# Shaping an antibody against a DUF2513 protein

Target, a DUF2513 domain-containing protein from Rhodobacterales: MKRSLDLIREILIAIEDYEPERISSLQTLSPKDFSGTEAENYHHIKMLRDAGLIDLAGQPLLSGDFPISGMTMSGHDFLDAIRDQGVWDKTKNRLSKAGGWTLDLVLAVAKEELKRRLGLGLQDL

Starting antibody Fv: VH: QVQLVQSGAEVKKPGASVKVSCKASGYISNLQPAHWVRQAPGQGLEWMGRILPAAGTAKYAPRLQDRVTMTRDTSTSTVYMELSSLRSEDTAVYYCARNDPDGAMAYWGQGTTVTVSS VL: DVVMTQSPLSLPVTLGQPASISCKSSQSVANKFGMSMLHWFQQRPGQSPRRLIYKVSNRDSGVPDRFSGSGSGTDFTLKISRVEAEDVGVYYCMQDRYDPETFGQGTRLEIK

The predicted pose of the binder on its target:
């Protein structure tokens, strides 16, 4: 069973390239298409909306799919902190020692790891 | 108008691998999954799996899970299916198909014939 | 796995007459909102499959209105009100409610 942290990252990665001006038809997130069970995926999409990381364009369709409006600024900032696999692996390792997590804690730990890596090398952001 | 164009026919020996590509022309959202479906000569359709191009996440038919890998390259609008440890029973036409917002398998590629013979 | 059983497997029809194809699933293919995730595809000789009907009864764009779908629970039907020569081919039902997604065995429609 995949951990829910990885599922959050997976869903955010999938939404990142959404461009509403290019898309003439409704775009949806299908709970069937992500790594977790359909129920886990459905719950995580709702959690990301409720946490203010993604915008949905309404209630779930009768298919069970979520109409998507895009990612919020907070969602982009969150994904930017966890996009790099090395940062993400270290973030997860540190969180596993804590016995629990919140999205705010995940972001704080990920930002710490990103700063440490930038302090070890030159990278313009 | 969306078209799916698949790579050409392949002849393989048992034990080899084959990788089939499927390139979309026209726009299809990376949030719409791509499927692979095969059809042995004179037989019906068998679902092999799907991949969500935006995330790279794949789900495989359990019967094939140990031998099939699906990948994508979003920069070229291409999805791939690789089948390893080929057997004569894998001789089939391999189709890619893509969802639209209304549901499953709205668009189909032309098919790729894979022949496995000794 | 959800087994999709079609009948008949071979369907010779006189041109201009109706045709009816049954598809039965081994369990309900309805989602939690009550929508049956059951679809119909046509494969003409030598061609790729083509979606005809999605979610039981919705005709795809460009599909003639002589094609209709119906059903609920585990029993589904595709009807062609007046068969034309271009309707020759194999018809498949398919469910995508559960993984693995599964097709029926196919119904070969021929003009007699």
């Amino acid at each position: 069973m995949k951990r829910s942290l990885d599922l959050i990252r997976e869903i955010l990665i999938a939404i990142e390239d959404y461009e509403p001006e290019r898309i003439s038809s409704l775009q949806t997130l299908s709970p069937k298409d992500f790594s977790g069970t359909e129920a886990e995926n459905y719950h995580h999409i709702k959690m990301l909306r409720d946490a203010g990381l993604i915008d949905l364009a309404g209630q779930p369709l009768l298919s069970g799919d979520f109409p998507i409006s895009g990612m919020t600024m907070s969602g982009h900032d969150f994904l930017d902190a966890i996009r790099d696999q090395g940062v993400w692996d270290k973030t997860k390792n540190r969180l596993s020692k804590a016995g629990g997590w919140t999205l705010d804690l995940v972001l704080a730990v990920a930002k710490e790891e990103l700063k440490r890596r930038l302090g070890l090398g030159l990278q313009d952001l | 108008q969306v078209q799916l164009v698949q790579s050409g026919a392949e002849v393989k020996k048992p034990g080899a691998s084959v990788k089939v590509s499927c390139k979309a022309s026209g726009y299809i959202s990376n949030l719409q999954p791509a499927h692979w479906v095969r059809q042995a000569p004179g037989q019906g359709l068998e679902w092999m799996g799907r991949i969500l191009p935006a995330a790279g996440t794949a789900k495989y038919a359990p019967r094939l899970q140990d031998r099939v890998t699906m990948t994508r390259d979003t920069s070229t609008s291409t999805v791939y299916m690789e089948l390893s440890s080929l057997r004569s029973e894998d001789t089939a036409v391999y189709y890619c198909a893509r969802n639209d917002p209304d549901g499953a398998m709205a668009y189909w590629g032309q098919g790729t014939t894979v022949t496995v013979s000794s | 796995d959800v087994v999709m059983t079609q009948s008949p497997l071979s369907l010779p029809v006189t041109l201009g007459q109706p045709a009816s194809i049954s598809c039965k699933s081994s369990q309900s293919v309805a989602n939690k909102f009550g929508m049956s995730m059951l679809h119909w595809f046509q494969q003409r000789p030598g061609q790729s499959p083509r979606r005809l009907i999605y979610k039981v009864s919705n005709r795809d764009s460009g599909v003639p209105d002589r094609f209709s779908g119906s059903g609920s629970g585990t029993d589904f039907t595709l009807k062609i009100s007046r068969v034309e020569a271009e309707d020759v081919g194999v018809y498949y039902c398919m469910q995508d409610r559960y993984d693995p997604e599964t097709f029926g065995q196919g119904t070969r429609l021929e003009i007699k």

Numbering runs sequentially along each chain. Antibody residues are marked VH or VL; all others belong to the target. Nothing here has been assayed: structures and effects on binding are model predictions.

The site spans helices and loops. VH CDR-H2 lies against the target's Glu10, Ala14 and Lys32 to Ser35, while CDR-H1 reaches Arg22, Ile23 and Gln27. VL CDR-L1 meets Tyr42 and the loop around Leu62, and CDR-L3 pairs charges with Lys32 and Glu38. The starting antibody is the current lead until a variant outperforms it.

## Beside target Ala14 and Lys32

What happens to binding when the antibody carries VH Ala54Val?

Result: Predicted binding deteriorates sharply, so alanine stays.

VH Ala54 rests against target Ala14. With valine, the model cannot place the antibody reliably. Two methyl groups can approach closely, and the branched replacement may need more room than this spot offers.

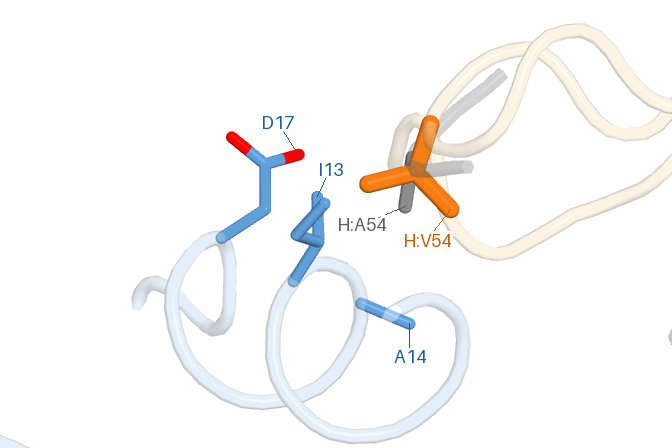
VH Ala54Val beside target Ile13, Ala14 and Asp17, with the old side chain gray, the new one orange and target residues blue. The close-ups each come from a single predicted structure, whose polar contacts are dashed; some don't hold up in repeat predictions, and the text doesn't count them.

Would you expect VL Glu101Trp to destabilise the complex?

Result: Yes, the modelled complex is greatly destabilised, and the mutation is dropped.

VL Glu101 only grazes target Lys32, yet the tryptophan variant has no dependable binding geometry. Losing a negative charge near the lysine could matter, as could adding a bulky ring.

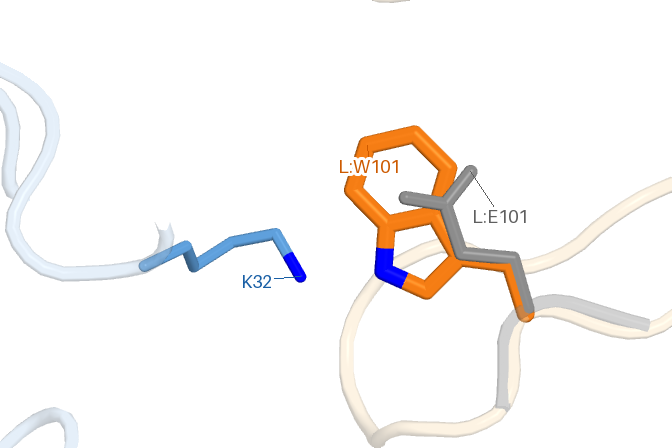
VL Glu101Trp near target Lys32, overlaid on the earlier design's pose.

## CDR-H1 at target Gln27

If the current lead acquires VH Ser29Thr, which direction does binding move?

Result: Upward, the model predicts. This variant becomes the current lead.

VH Ser29 hydrogen-bonds to target Gln27, whereas threonine merely brushes it, so the contacts do not explain the gain. Threonine's branched side chain might help shape the loop.

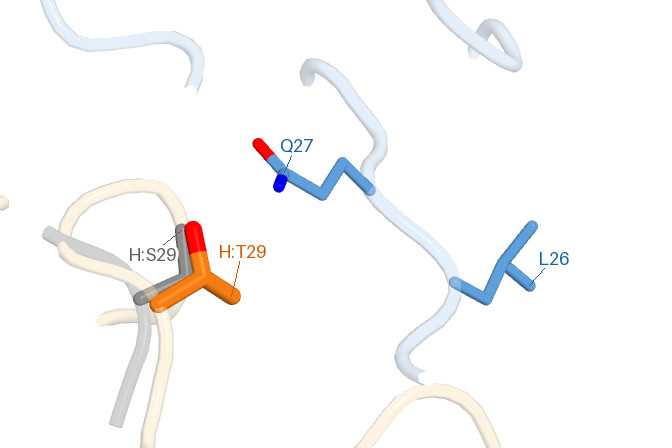
VH Ser29Thr with target Leu26 and Gln27.

## CDR-H2 around target Phe34

Does VH Leu52Phe help or harm binding?

Result: It harms predicted binding severely, and leucine is retained.

VH Leu52 nestles against target Asp33 and Phe34. Phenylalanine is also hydrophobic, but this variant yields no trustworthy complex. A rigid, flat ring may fit here less readily than leucine's smaller branched chain.

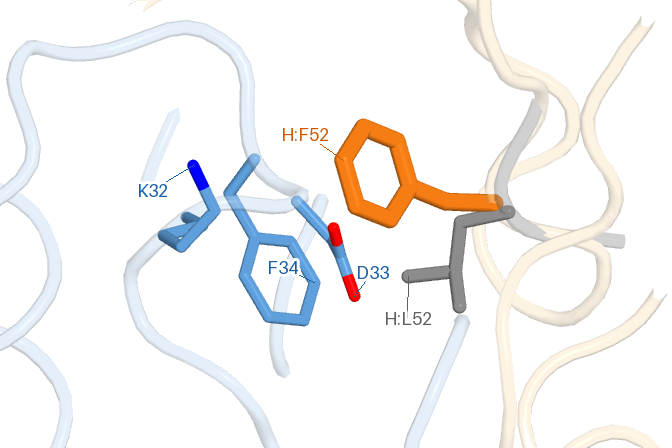
VH Leu52Phe with target Lys32, Asp33 and Phe34, overlaid on the earlier design's pose.

Does the VH Leu52Tyr variant represent an improvement?

Result: No, a large predicted regression. Leucine stays.

Tyrosine adds a hydroxyl that could in principle bond to target Asp33, but the antibody's placement is again uncertain. The two aromatic variants suggest that leucine's size and shape matter.

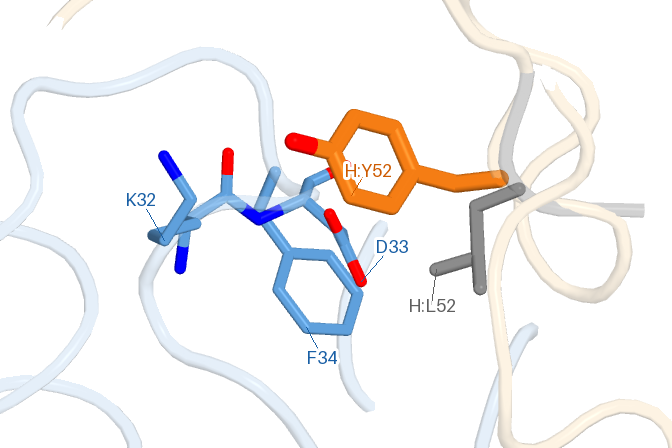
VH Leu52Tyr with target Lys32, Asp33 and Phe34, overlaid on the earlier design's pose.

If VH Asn30His/Thr57Lys/Lys59Pro were made, would binding suffer?

Result: Yes, binding is expected to suffer badly. None of the three is kept.

In the current lead, VH Asn30 hydrogen-bonds to target Asp17, VH Thr57 to Glu10, and VH Lys59 to the Phe34 backbone. None of their replacements holds a lasting contact, and VH Arg50 loses its salt bridge to Asp33. CDR-H1 gains contacts with Tyr18, Glu19 and Thr28, suggesting that the antibody shifts. The loss cannot be assigned to any one mutation.

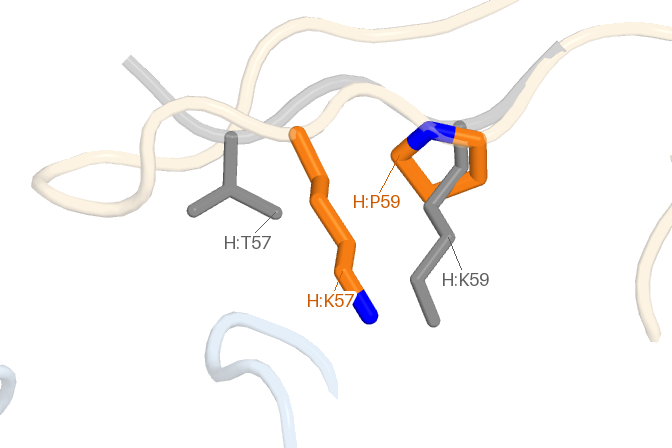
VH Thr57Lys/Lys59Pro, with the earlier antibody overlaid on the new pose and no target residue near enough to draw.

## Around target Glu38 and Asp33

What does VL Arg97His do to binding?

Result: Predicted binding stays about level, and the current lead keeps arginine.

VL Arg97 forms a salt bridge with target Glu38. The shorter, mostly neutral histidine only skims Glu38 and Lys32, while VH Gln32 gains a hydrogen bond to Thr28. The bridge may contribute little, or the new bond may offset its loss.

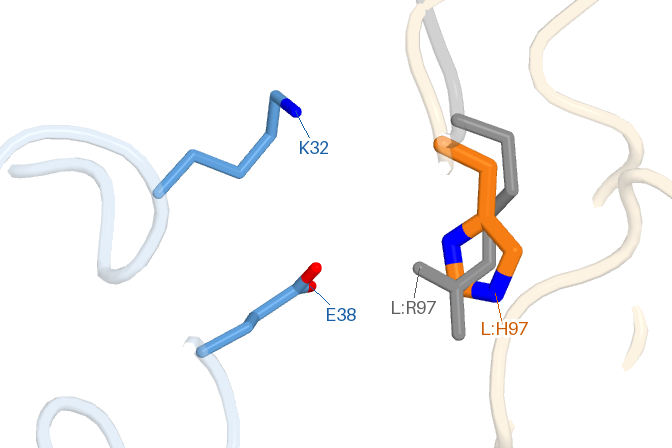
VL Arg97His with target Lys32 and Glu38.

Would you expect VH Arg50Tyr to destabilise the complex?

Result: Yes, the computed complex is far less stable, so arginine remains.

VH Arg50 forms a salt bridge with target Asp33 and hydrogen-bonds to the Lys32 backbone, despite lying near that lysine's positive charge. With tyrosine, no convincing arrangement emerges. Arginine's attractions probably outweigh the repulsion.

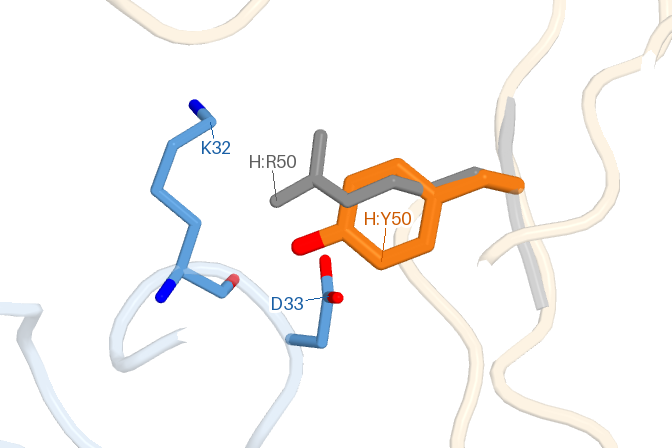
VH Arg50Tyr with target Lys32 and Asp33, overlaid on the earlier design's pose.

## CDR-H1 by target Arg22

Suppose the current lead acquires VH Tyr27Lys: which way does binding move?

Result: Upward, by prediction. The current lead now carries VH Tyr27Lys/Ser29Thr.

VH Tyr27 leans on target Arg22, while lysine lies against Ile23 instead. Its long hydrocarbon stem may suit that hydrophobic neighbour. Nearby Glu19 could also favor a positive charge, although no salt bridge appears.

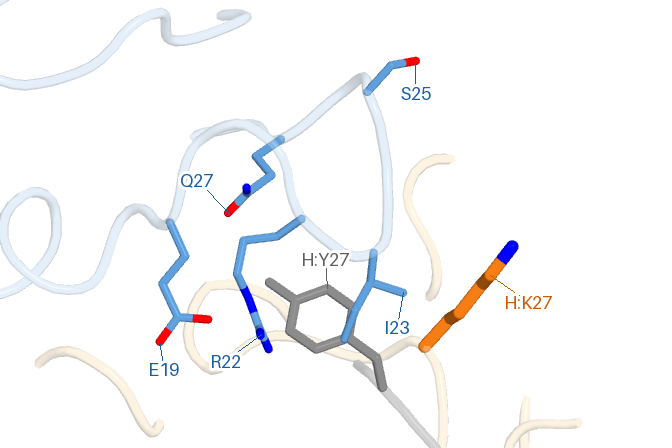
VH Tyr27Lys with target Glu19, Arg22, Ile23 and Gln27.

## The target's Glu10 helix and surrounding contacts

Does VH Thr57Ile, together with VL Lys32Ile/Met35Val, help or harm?

Result: It greatly harms predicted binding, and all three mutations are discarded.

VH Ile57 still touches target Glu10 and Phe34 but lacks the hydroxyl that bonds to Glu10. VL Ile32 gives up lysine's contact with Tyr42, while VL Val35 keeps methionine's contact with Leu62. Elsewhere, VH contacts grow at Gln27 and recede at Asp17 and Ile23. The lost hydrogen bond is a plausible cost, but this variant does not isolate it.

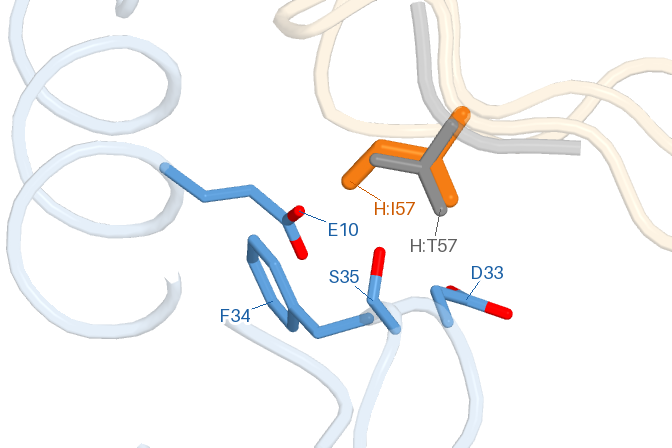
VH Thr57Ile with target Glu10, Asp33, Phe34 and Ser35.

Does VH Gly26Met/Pro33Ser/Ala55Val represent an improvement in binding?

Result: Yes, a predicted improvement. All three mutations join the current lead.

VH Pro33 simply rests on target Asp33, whereas serine hydrogen-bonds to it. VH Ala55 hardly reaches the target, but valine fits against Glu10, Ile13 and Ala14. Neither glycine nor methionine at VH 26 makes a persistent contact, and VH Lys27 loses its packing on Ile23. The new bond and fuller coverage of the helix could explain the gain, though the credit belongs to the set.

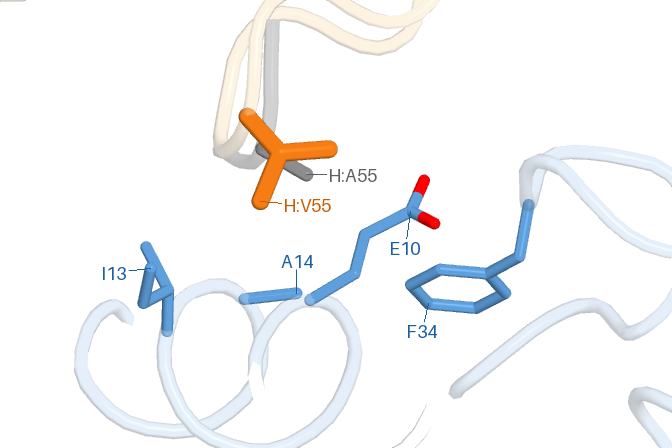
VH Ala55Val with target Glu10, Ile13, Ala14 and Phe34.

If VH Lys27Tyr/Thr29Ser/Leu52Phe were made, would binding suffer?

Result: Yes, modelled binding suffers, and the current lead stands.

Two mutations restore starting residues: VH Tyr27 settles against target Arg22 and Ile23, and VH Ser29 loosens threonine's contact with Ile23 and Gln27. VH Phe52 is accommodated this time, touching Ala14 as well as Asp33 and Phe34. However, VH Val55 loses Ile13, and VH Thr57 trades its Glu10 and Phe34 contacts for a bond to the Asp33 backbone. The ring may displace its neighbours, though the reversions could also contribute.

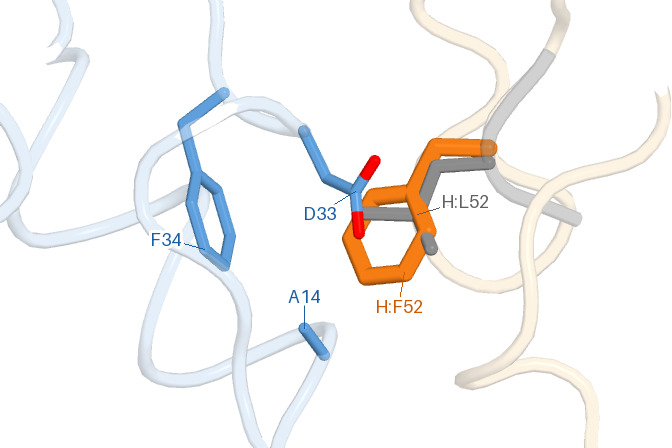
VH Leu52Phe with target Ala14, Asp33 and Phe34.

What happens to binding with VH Thr57Arg?

Result: Binding is predicted to deteriorate, so threonine stays.

Arginine replaces threonine's hydrogen bond to target Glu10 with a salt bridge and lies along Phe34 and Ser35. These contacts look favorable and do not explain the decline. Immobilising a long, charged side chain and stripping its water may cost more than the bridge returns.

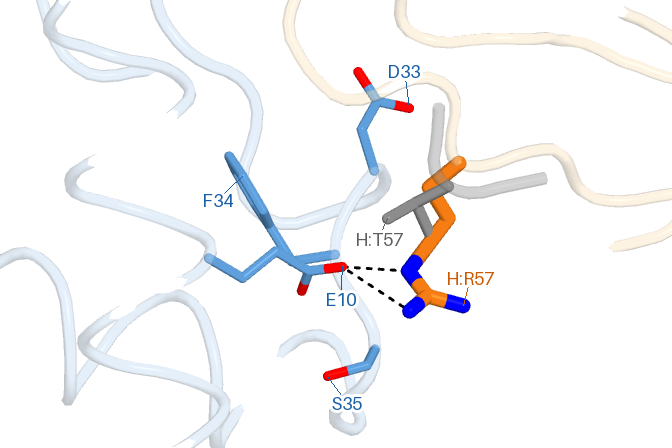
VH Thr57Arg with target Glu10, Asp33, Phe34 and Ser35.

## From target Thr28 to Asp33

Would you expect VH Gln32Tyr/Ser33Tyr with VL Asp96Gly to destabilise the complex?

Result: Yes, the predicted destabilisation is large, and the variant is set aside.

VH Gln32 hydrogen-bonds to target Thr28 and VH Ser33 to Asp33, while VL Asp96 holds Lys32 through a salt bridge and a backbone hydrogen bond. With all three changed, the model finds no reliable placement. Crowding by the rings, the missing charge or glycine's flexibility could each be responsible.

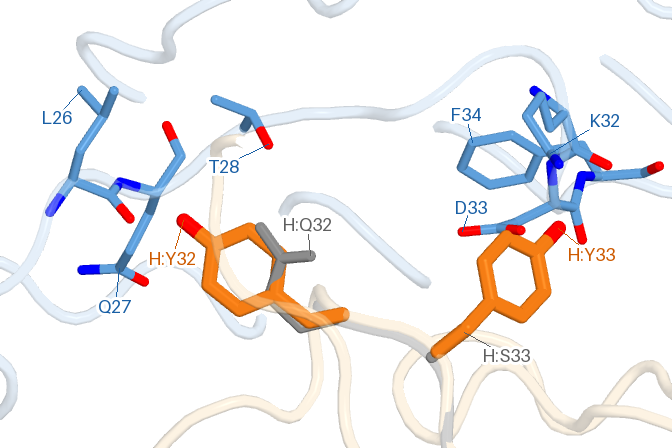
VH Gln32Tyr/Ser33Tyr with target Leu26 to Thr28 and Lys32 to Phe34, overlaid on the earlier design's pose.

## The whole interface

The best design carries VH Gly26Met/Tyr27Lys/Ser29Thr/Pro33Ser/Ala55Val with VL unchanged, and is predicted to bind far better than the start.

Its sequence: VH: QVQLVQSGAEVKKPGASVKVSCKASMKITNLQSAHWVRQAPGQGLEWMGRILPAVGTAKYAPRLQDRVTMTRDTSTSTVYMELSSLRSEDTAVYYCARNDPDGAMAYWGQGTTVTVSS VL: DVVMTQSPLSLPVTLGQPASISCKSSQSVANKFGMSMLHWFQQRPGQSPRRLIYKVSNRDSGVPDRFSGSGSGTDFTLKISRVEAEDVGVYYCMQDRYDPETFGQGTRLEIK

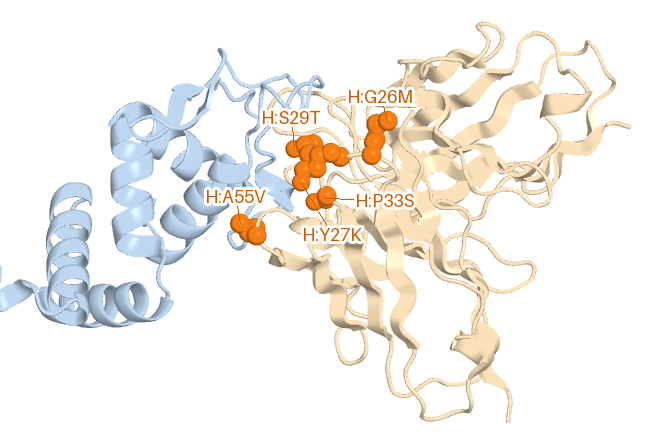
The final complex, with the target pale blue, the antibody pale orange and side chains that differ from the start as orange spheres.

The predictions favor a closely fitted CDR-H2: arginine at VH 50 for target Asp33, leucine at VH 52 against Phe34, small alanine at VH 54 beside Ala14, and threonine at VH 57 bonding to Glu10. In CDR-H1 they prefer lysine at VH 27 and threonine at VH 29. Valine at VH 55 against the helix and serine at VH 33 bonding to Asp33 are favored as part of a set.

In VL, the modelled interface places VL Asp96 and VL Glu101 around target Lys32, while CDR-L1 covers Tyr42 and the Leu62 loop. The salt bridge to Glu38 appears more expendable.

The predictions argue against aromatic rings at VH 50, VH 52 and VL 101, extra bulk at VH 54, and a long, positively charged side chain at VH 57, even when it adds contacts.